Student: The target is bacterial small ribosomal subunit protein uS9: MEAVGRRKTSIARVRLFAGKTTTVSINEKPLAKYFPTKELQDIVVEPLKELKLSEHFGISVKVKGGGAHSQAEAIRHGLARTLVAYDITWRKSLKHAGFLKRDPRAKERRKFGLKKARKAPQWSKR

The starting antibody Fv, numbered sequentially along each chain, is: VH: QVQLVQSGAEVKKPGASVKVSCKASGYSFLYGKMNWVRQATGQGLEWMGWMSPRTGNTGYAQKFQGRVTMTRNTSISTAYMELSSLRSEDTAVYYCARENFDTETGTIYAMDVWGQGTTVTVSS VL: QSVLTQPPSVSAAPGQKVTISCSGSSSILGKYPVYWYQQLPGTAPKLLIYSDDQRPSGIPDRFSGSKSGTSATLGITGLQTGDEADYYCGTYVRSRNYGYVFGGGTKLTVL

Folding the sequences together gives this model.
Amino acid sequence: MEAVGRRKTSIARVRLFAGKTTTVSINEKPLAKYFPTKELQDIVVEPLKELKLSEHFGISVKVKGGGAHSQAEAIRHGLARTLVAYDITWRKSLKHAGFLKRDPRAKERRKFGLKKARKAPQWSKR
Amino acid sequence: QVQLVQSGAEVKKPGASVKVSCKASGYSFLYGKMNWVRQATGQGLEWMGWMSPRTGNTGYAQKFQGRVTMTRNTSISTAYMELSSLRSEDTAVYYCARENFDTETGTIYAMDVWGQGTTVTVSS
Amino acid sequence: QSVLTQPPSVSAAPGQKVTISCSGSSSILGKYPVYWYQQLPGTAPKLLIYSDDQRPSGIPDRFSGSKSGTSATLGITGLQTGDEADYYCGTYVRSRNYGYVFGGGTKLTVL
Repeated sequence: MEAVGRRKTSIARVRLFAGKTTTVSINEKPLAKYFPTKELQDIVVEPLKELKLSEHFGISVKVKGGGAHSQAEAIRHGLARTLVAYDITWRKSLKHAGFLKRDPRAKERRKFGLKKARKAPQWSKR
Repeated sequence: QVQLVQSGAEVKKPGASVKVSCKASGYSFLYGKMNWVRQATGQGLEWMGWMSPRTGNTGYAQKFQGRVTMTRNTSISTAYMELSSLRSEDTAVYYCARENFDTETGTIYAMDVWGQGTTVTVSS
Repeated sequence: QSVLTQPPSVSAAPGQKVTISCSGSSSILGKYPVYWYQQLPGTAPKLLIYSDDQRPSGIPDRFSGSKSGTSATLGITGLQTGDEADYYCGTYVRSRNYGYVFGGGTKLTVL
């Protein structure tokens, strides 16, 4: 399962694999090495903590653009979308938590899109 | 260090409601789930439901759907369980128990920390 | 029928080994991790085993867990009088109408 998450100029591609334990790898680094603060680590995994899980996943992330905080939020968004793709029954809980919202700044994505050419976003294009 | 401290014992009449509190300390209350479990005298454990402190999302056991409400006040790190239309069969010790999830190891500990329990007696 | 079935009681002498079983369908025990809880008399339950066979910090290695097919097993070696308690298996089943299920509990008596 794979999905893309976005926040400001940050773009995260999140992939899920079946596993015996839940692990998070970001740009080939463990979560704690890529984000050294607990605050950023917690943002990344909020969707996992919100769900009532009984499974384990290997989670692989490739993220680029923006600062650390916007990258963590982009990953959170992508992870939530990937989890819904894995099990649609999680959509209601993740939506209520606000993790599936495209971006509080959905209209401001046009400003980001001026920086580089890319595929049109869901709700706007440059 | 991690603690769940529950409100004191309650005596109620049939048809009343009870609201039990569970104050958390020593961990980040917003990032986890609070479970409620009850146990009648000489009986086993009975799961009642879970609640997300961050969002207020809940999942109730079917037996309690319609009679139980689980809420929280995040500013004081306190979870609540309210059970309405009490019957004598609701006489039990009520526990809160947090779900711990360690994202670095991927461990789901389920209910690793429990409150001390709150005795609720329903008598005529 | 109960989703998880435990014997109502077991007994053994101090220093001996005892096992406590937890039976369920392969669609549950083969899919979901099993947890074990110890409840000493007059106290709240305590997590003893997580993820089928893992011990939390502070739980001595004379407590062990295993799972195979339709059965999970708690093993206790070197029994002490302080091990006299009720023991519950549990698991979270995401299918509709189940949620978190506990076994009926097993009372361990240490003679």

Tutor: All structures and binding changes here are computed predictions, unconfirmed by measurement.

Student: What happens to binding if we go with heavy-chain Lys33Pro?

Tutor: It is predicted to weaken. The lysine hydrogen-bonds to the backbone of target Lys49 and Leu51 and rests against Leu51 and Lys52. Proline cannot donate such bonds and may distort the loop, though this candidate has no reliable pose to check. The starting design remains the parent, our best so far.

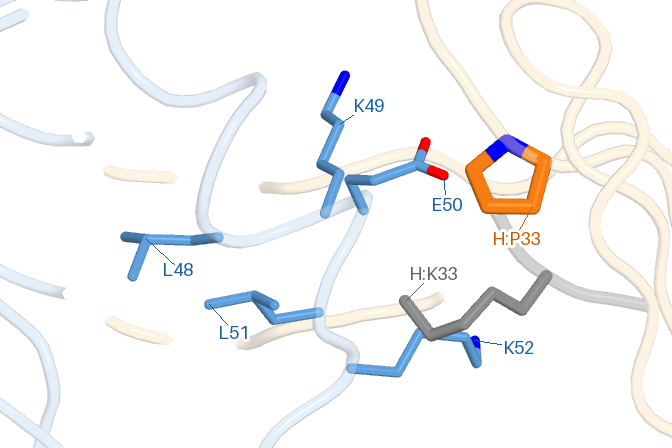
Heavy-chain Lys33Pro is shown near target Lys49, Leu51 and Lys52, with the old side chain gray, the new one orange and target residues blue. These views use one predicted model apiece and draw its polar contacts as dashes; a bond that most other predictions lack is treated as absent in the text.

Student: Estimate whether heavy-chain Thr55Ile improves, impairs, or maintains binding.

Tutor: It likely impairs it greatly. In CDR-H2, the threonine hydrogen-bonds to target Glu50 and touches Ala97. The candidate's placement is uncertain, but isoleucine lacks the hydroxyl and would presumably put extra nonpolar bulk beside a charged group.

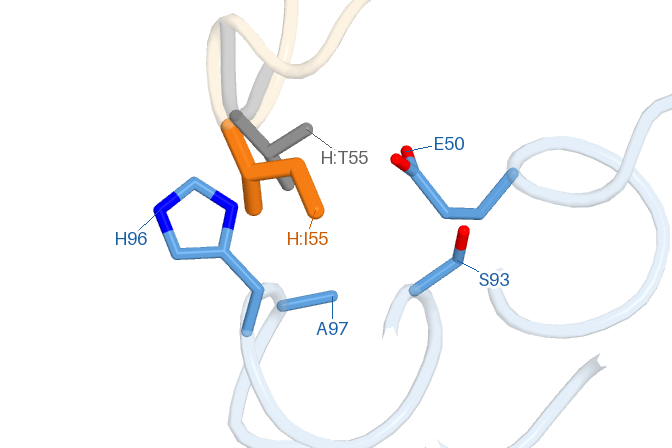
Heavy-chain Thr55Ile is overlaid on the parent's pose beside target Glu50 and Ala97.

Student: Does light-chain Arg94Pro make the binder stick better?

Tutor: No, predicted binding is worse. This CDR-L3 arginine forms salt bridges with target Glu55 and Asp87 and leans on Trp90. Proline has neither its charge nor its reach, a plausible cause, although the candidate cannot be placed with confidence.

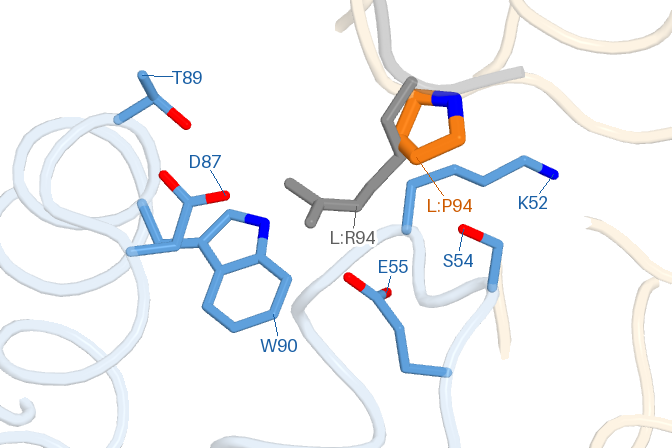
Light-chain Arg94Pro is overlaid on the parent's pose near target Glu55, Asp87 and Trp90.

Student: Can you tell me whether light-chain Tyr32Ala improves or worsens binding?

Tutor: It worsens it sharply in the prediction. The CDR-L1 tyrosine lies against target Ser54, and alanine is probably too small to cover that surface. With no dependable pose, the size of the loss is unexplained.

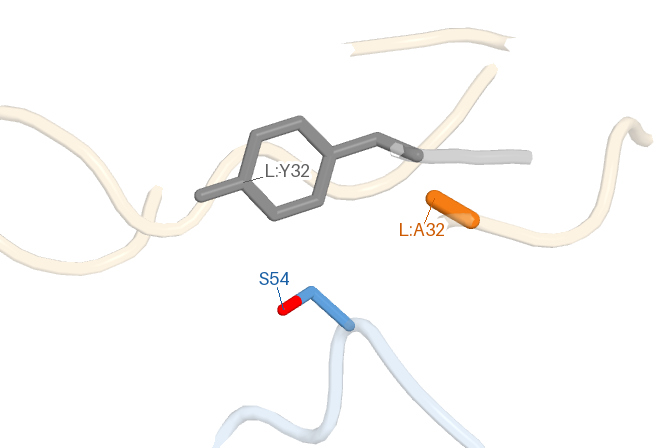
Light-chain Tyr32Ala is shown with target Ser54.

Student: Assuming a candidate with heavy-chain Lys33Ala, Ser52Arg and Thr105Asp were built, would it beat the parent?

Tutor: Probably not; it is predicted to fall far short. Alanine cannot make the lysine's bonds to the target backbone, bulky arginine replaces a small serine bonded to target Glu50, and aspartate adds charge where threonine only grazes target Thr21 and Thr22. The pose is unresolved, and no single mutation can be blamed.

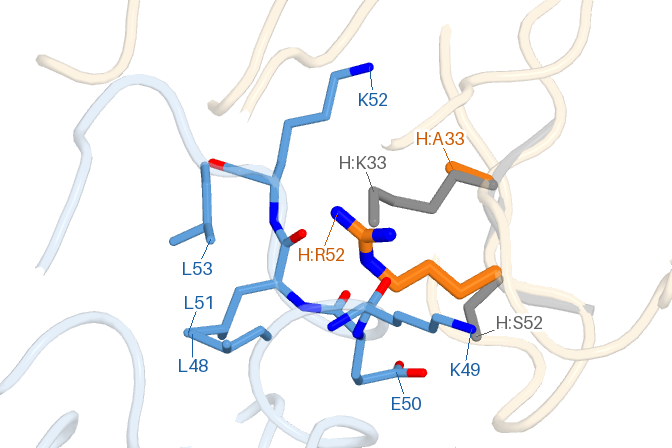
Heavy-chain Lys33Ala and Ser52Arg are overlaid on the parent's pose along target Leu48 through Leu53.

Student: What happens to binding with heavy-chain Thr103Val?

Tutor: It is predicted to improve greatly. The CDR-H3 threonine touches target Val45, whereas valine, in a shifted pose, settles against target Val24 and Leu31. Swapping a hydroxyl for a methyl keeps the branched shape and probably suits these nonpolar neighbors better.

Meanwhile, heavy-chain Tyr31 trades packing against target Lys49 for Asp42 and Ile43, and its backbone now hydrogen-bonds to Lys49. Heavy-chain Lys33 loses its hold on target Leu51. This candidate becomes the parent.

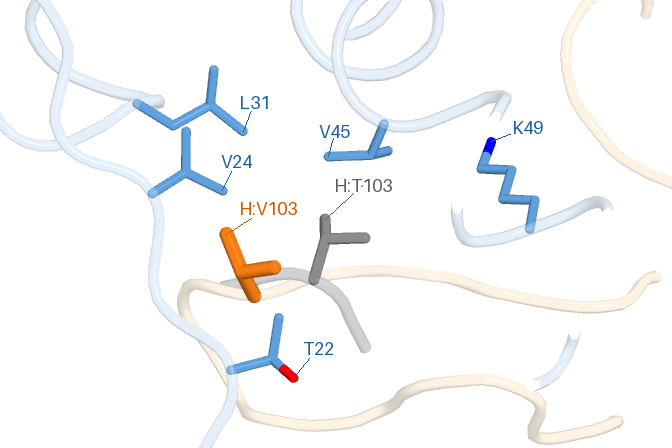
Heavy-chain Thr103Val is shown among target Val24, Leu31 and Val45.

Student: Would you estimate that heavy-chain Gly32Asn improves, impairs, or maintains binding?

Tutor: It likely improves it. The CDR-H1 glycine hardly reaches target Lys49, while asparagine hydrogen-bonds to it, so the added polar side chain may explain the gain. Elsewhere, light-chain Tyr92 picks up target Leu53, and heavy-chain Asn57 stops packing against target His96. The mutation is carried forward.

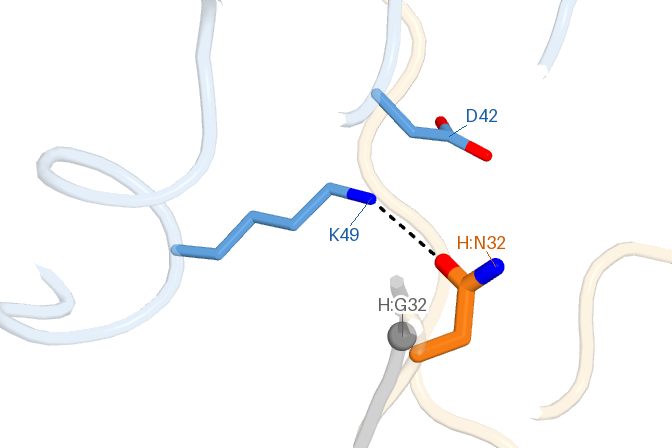
Heavy-chain Gly32Asn is shown near target Asp42 and Lys49.

Student: Does heavy-chain Phe101Ile make the binder hold the target better?

Tutor: No, computed binding is much worse. The CDR-H3 ring spans target Val45, Leu48 and Lys49, but isoleucine reaches only Lys49. Among other changes, heavy-chain Val103 loses target Val24. This helical surface seems to need a broad side chain as well as a nonpolar one.

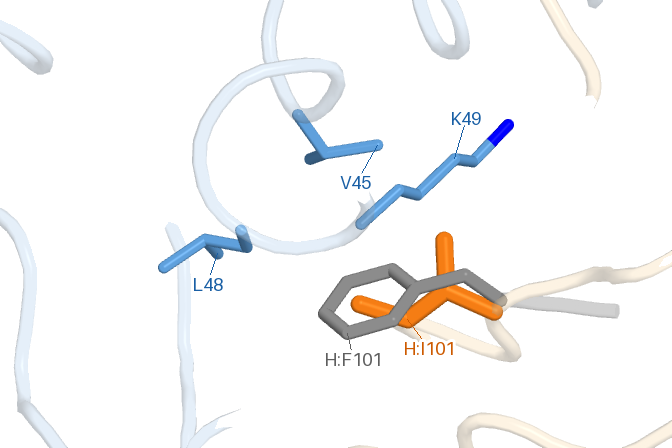
Heavy-chain Phe101Ile is shown with target Val45, Leu48 and Lys49.

Student: Does light-chain Arg94Leu improve or worsen binding?

Tutor: It is expected to worsen it considerably. In the current parent, the arginine lies along target Lys52 and Leu53. Leucine only brushes those residues and Leu51, suggesting that a shorter, branched side chain fits this target loop poorly.

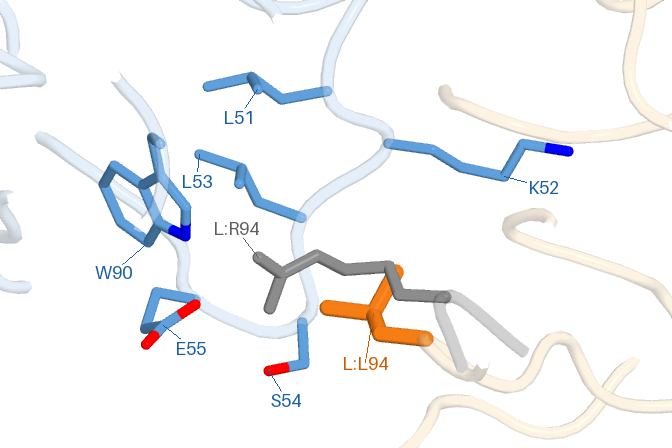
Light-chain Arg94Leu is shown beside target Leu51, Lys52 and Leu53.

Student: If light-chain Arg94Asn were built, would it beat the parent?

Tutor: Probably not; its modelled binding falls short. Asparagine keeps no lasting target contact, and light-chain Tyr98 loses hydrogen bonds to target Lys52 and Ser93. Proline, leucine and asparagine all lack arginine's length and charge, so either property may matter.

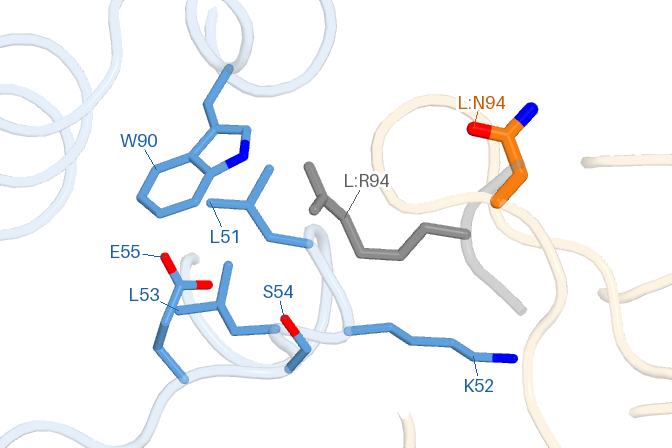
Light-chain Arg94Asn is shown near target Lys52, Leu53 and Trp90.

Student: What happens if we go with heavy-chain Tyr109Arg?

Tutor: Predicted binding gets much weaker. This CDR-H3 tyrosine nestles against target Leu48, Lys49 and Lys52 and hydrogen-bonds to the backbone of Leu48 and Leu53. Arginine makes no stable contact, the pose moves, and heavy-chain Val103 leaves its nonpolar partners. The site probably needs the ring and its hydroxyl.

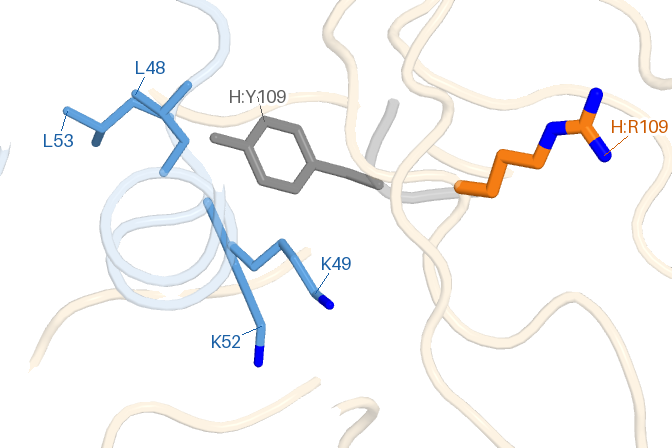
Heavy-chain Tyr109Arg is shown among target Leu48, Lys49, Lys52 and Leu53.

Student: Estimate whether heavy-chain Asp102Ser improves, impairs, or maintains binding.

Tutor: It likely impairs it. The aspartate only skims target Lys38, and serine has no consistent contact, so direct contacts explain little. Heavy-chain Tyr109 and light-chain Tyr92 each lose an interaction with target Leu53, hinting that the aspartate helps hold CDR-H3 in position.

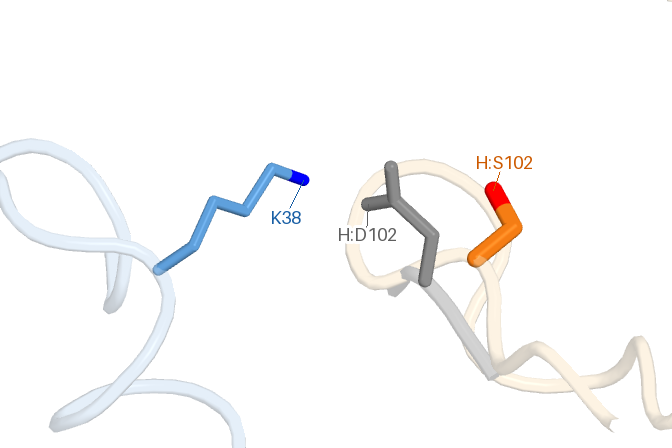
Heavy-chain Asp102Ser is shown with target Lys38.

Student: Do heavy-chain Lys33Phe and Ile108Leu, together with light-chain Tyr98Arg, make the binder stick better?

Tutor: Yes, predicted binding improves. Phenylalanine gives up the lysine's bond to the backbone of target Lys49 and rests on Glu50. Leucine, like isoleucine, stays peripheral, grazing target Thr22 and now His56.

The arginine preserves the tyrosine's contacts with target Leu51, Lys52 and Ser93, and adds a salt bridge to Glu50 and a hydrogen bond to its backbone. Fuller engagement of that glutamate is a plausible reason, but no mutation earns the credit alone. All three join the parent.

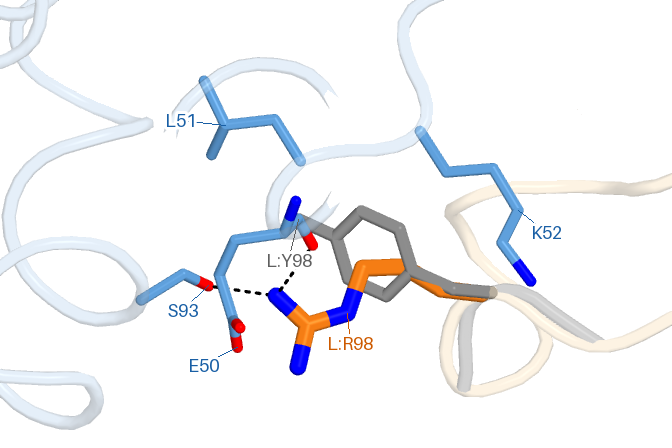
Light-chain Tyr98Arg is shown with target Glu50, Leu51, Lys52 and Ser93.

Student: Can you tell me whether combining heavy-chain Glu104Ile, Leu108Gln and Tyr109Glu improves or worsens binding?

Tutor: It is predicted to worsen it greatly. Heavy-chain position 104 leaves target Ala32 and merely brushes Thr22, while position 108 loses its faint contacts. Glutamate at 109 forfeits the tyrosine's packing and hydrogen bonds, scarcely reaching target Lys52, and the pose shifts. That echoes heavy-chain Tyr109Arg, though the other mutations may contribute.

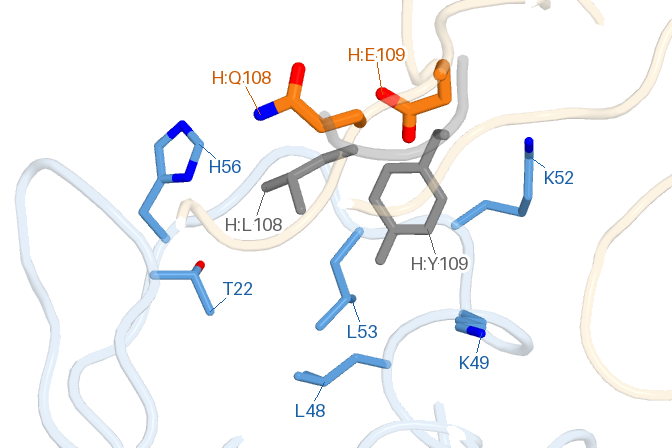
Heavy-chain Tyr109Glu and Leu108Gln are shown near target Thr22, Leu48, Lys52 and Leu53.

Student: Which candidate is best overall?

Tutor: The one carrying heavy-chain Gly32Asn, Lys33Phe, Thr103Val and Ile108Leu with light-chain Tyr98Arg. It is predicted to bind far better than the start, with a confidently modelled interface: VH: QVQLVQSGAEVKKPGASVKVSCKASGYSFLYNFMNWVRQATGQGLEWMGWMSPRTGNTGYAQKFQGRVTMTRNTSISTAYMELSSLRSEDTAVYYCARENFDVETGTLYAMDVWGQGTTVTVSS VL: QSVLTQPPSVSAAPGQKVTISCSGSSSILGKYPVYWYQQLPGTAPKLLIYSDDQRPSGIPDRFSGSKSGTSATLGITGLQTGDEADYYCGTYVRSRNRGYVFGGGTKLTVL

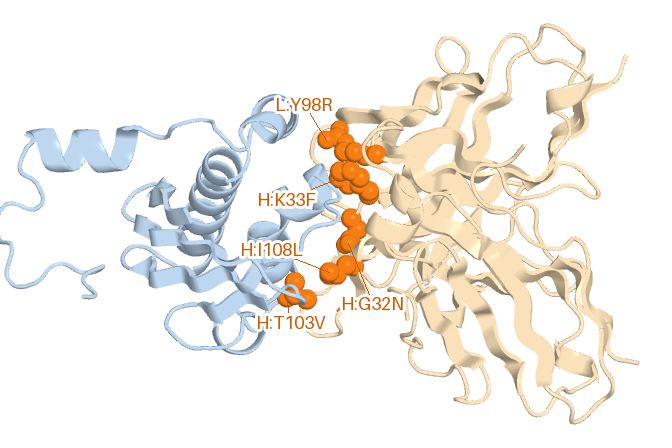
The final complex is shown with the target pale blue, the binder pale orange and side chains that differ from the start as orange spheres.

Student: So what does this target want from a binder?

Tutor: The predictions favor nonpolar and aromatic side chains in heavy-chain CDR-H3: Val103 against target Val24 and Leu31, Phe101 across the helix around target Leu48, and Tyr109 both packing and bonding to the target backbone.

They also favor polar partners for the target's charges, with heavy-chain Asn32 at target Lys49 and, as part of a combination including heavy-chain Phe33, light-chain Arg98 at target Glu50. Heavy-chain Arg54 and Glu99 form salt bridges with target Glu46 and Lys52, though no candidate tests them. Along the target loop from Lys52 to Ser54, the light chain does best with long Arg94 and aromatic Tyr32.

They disfavor replacing the rings at heavy-chain 101 and 109 or light-chain 32, shortening light-chain Arg94, and putting proline at heavy-chain 33 or isoleucine at heavy-chain 55. Even heavy-chain Asp102, with hardly any contact, appears worth keeping.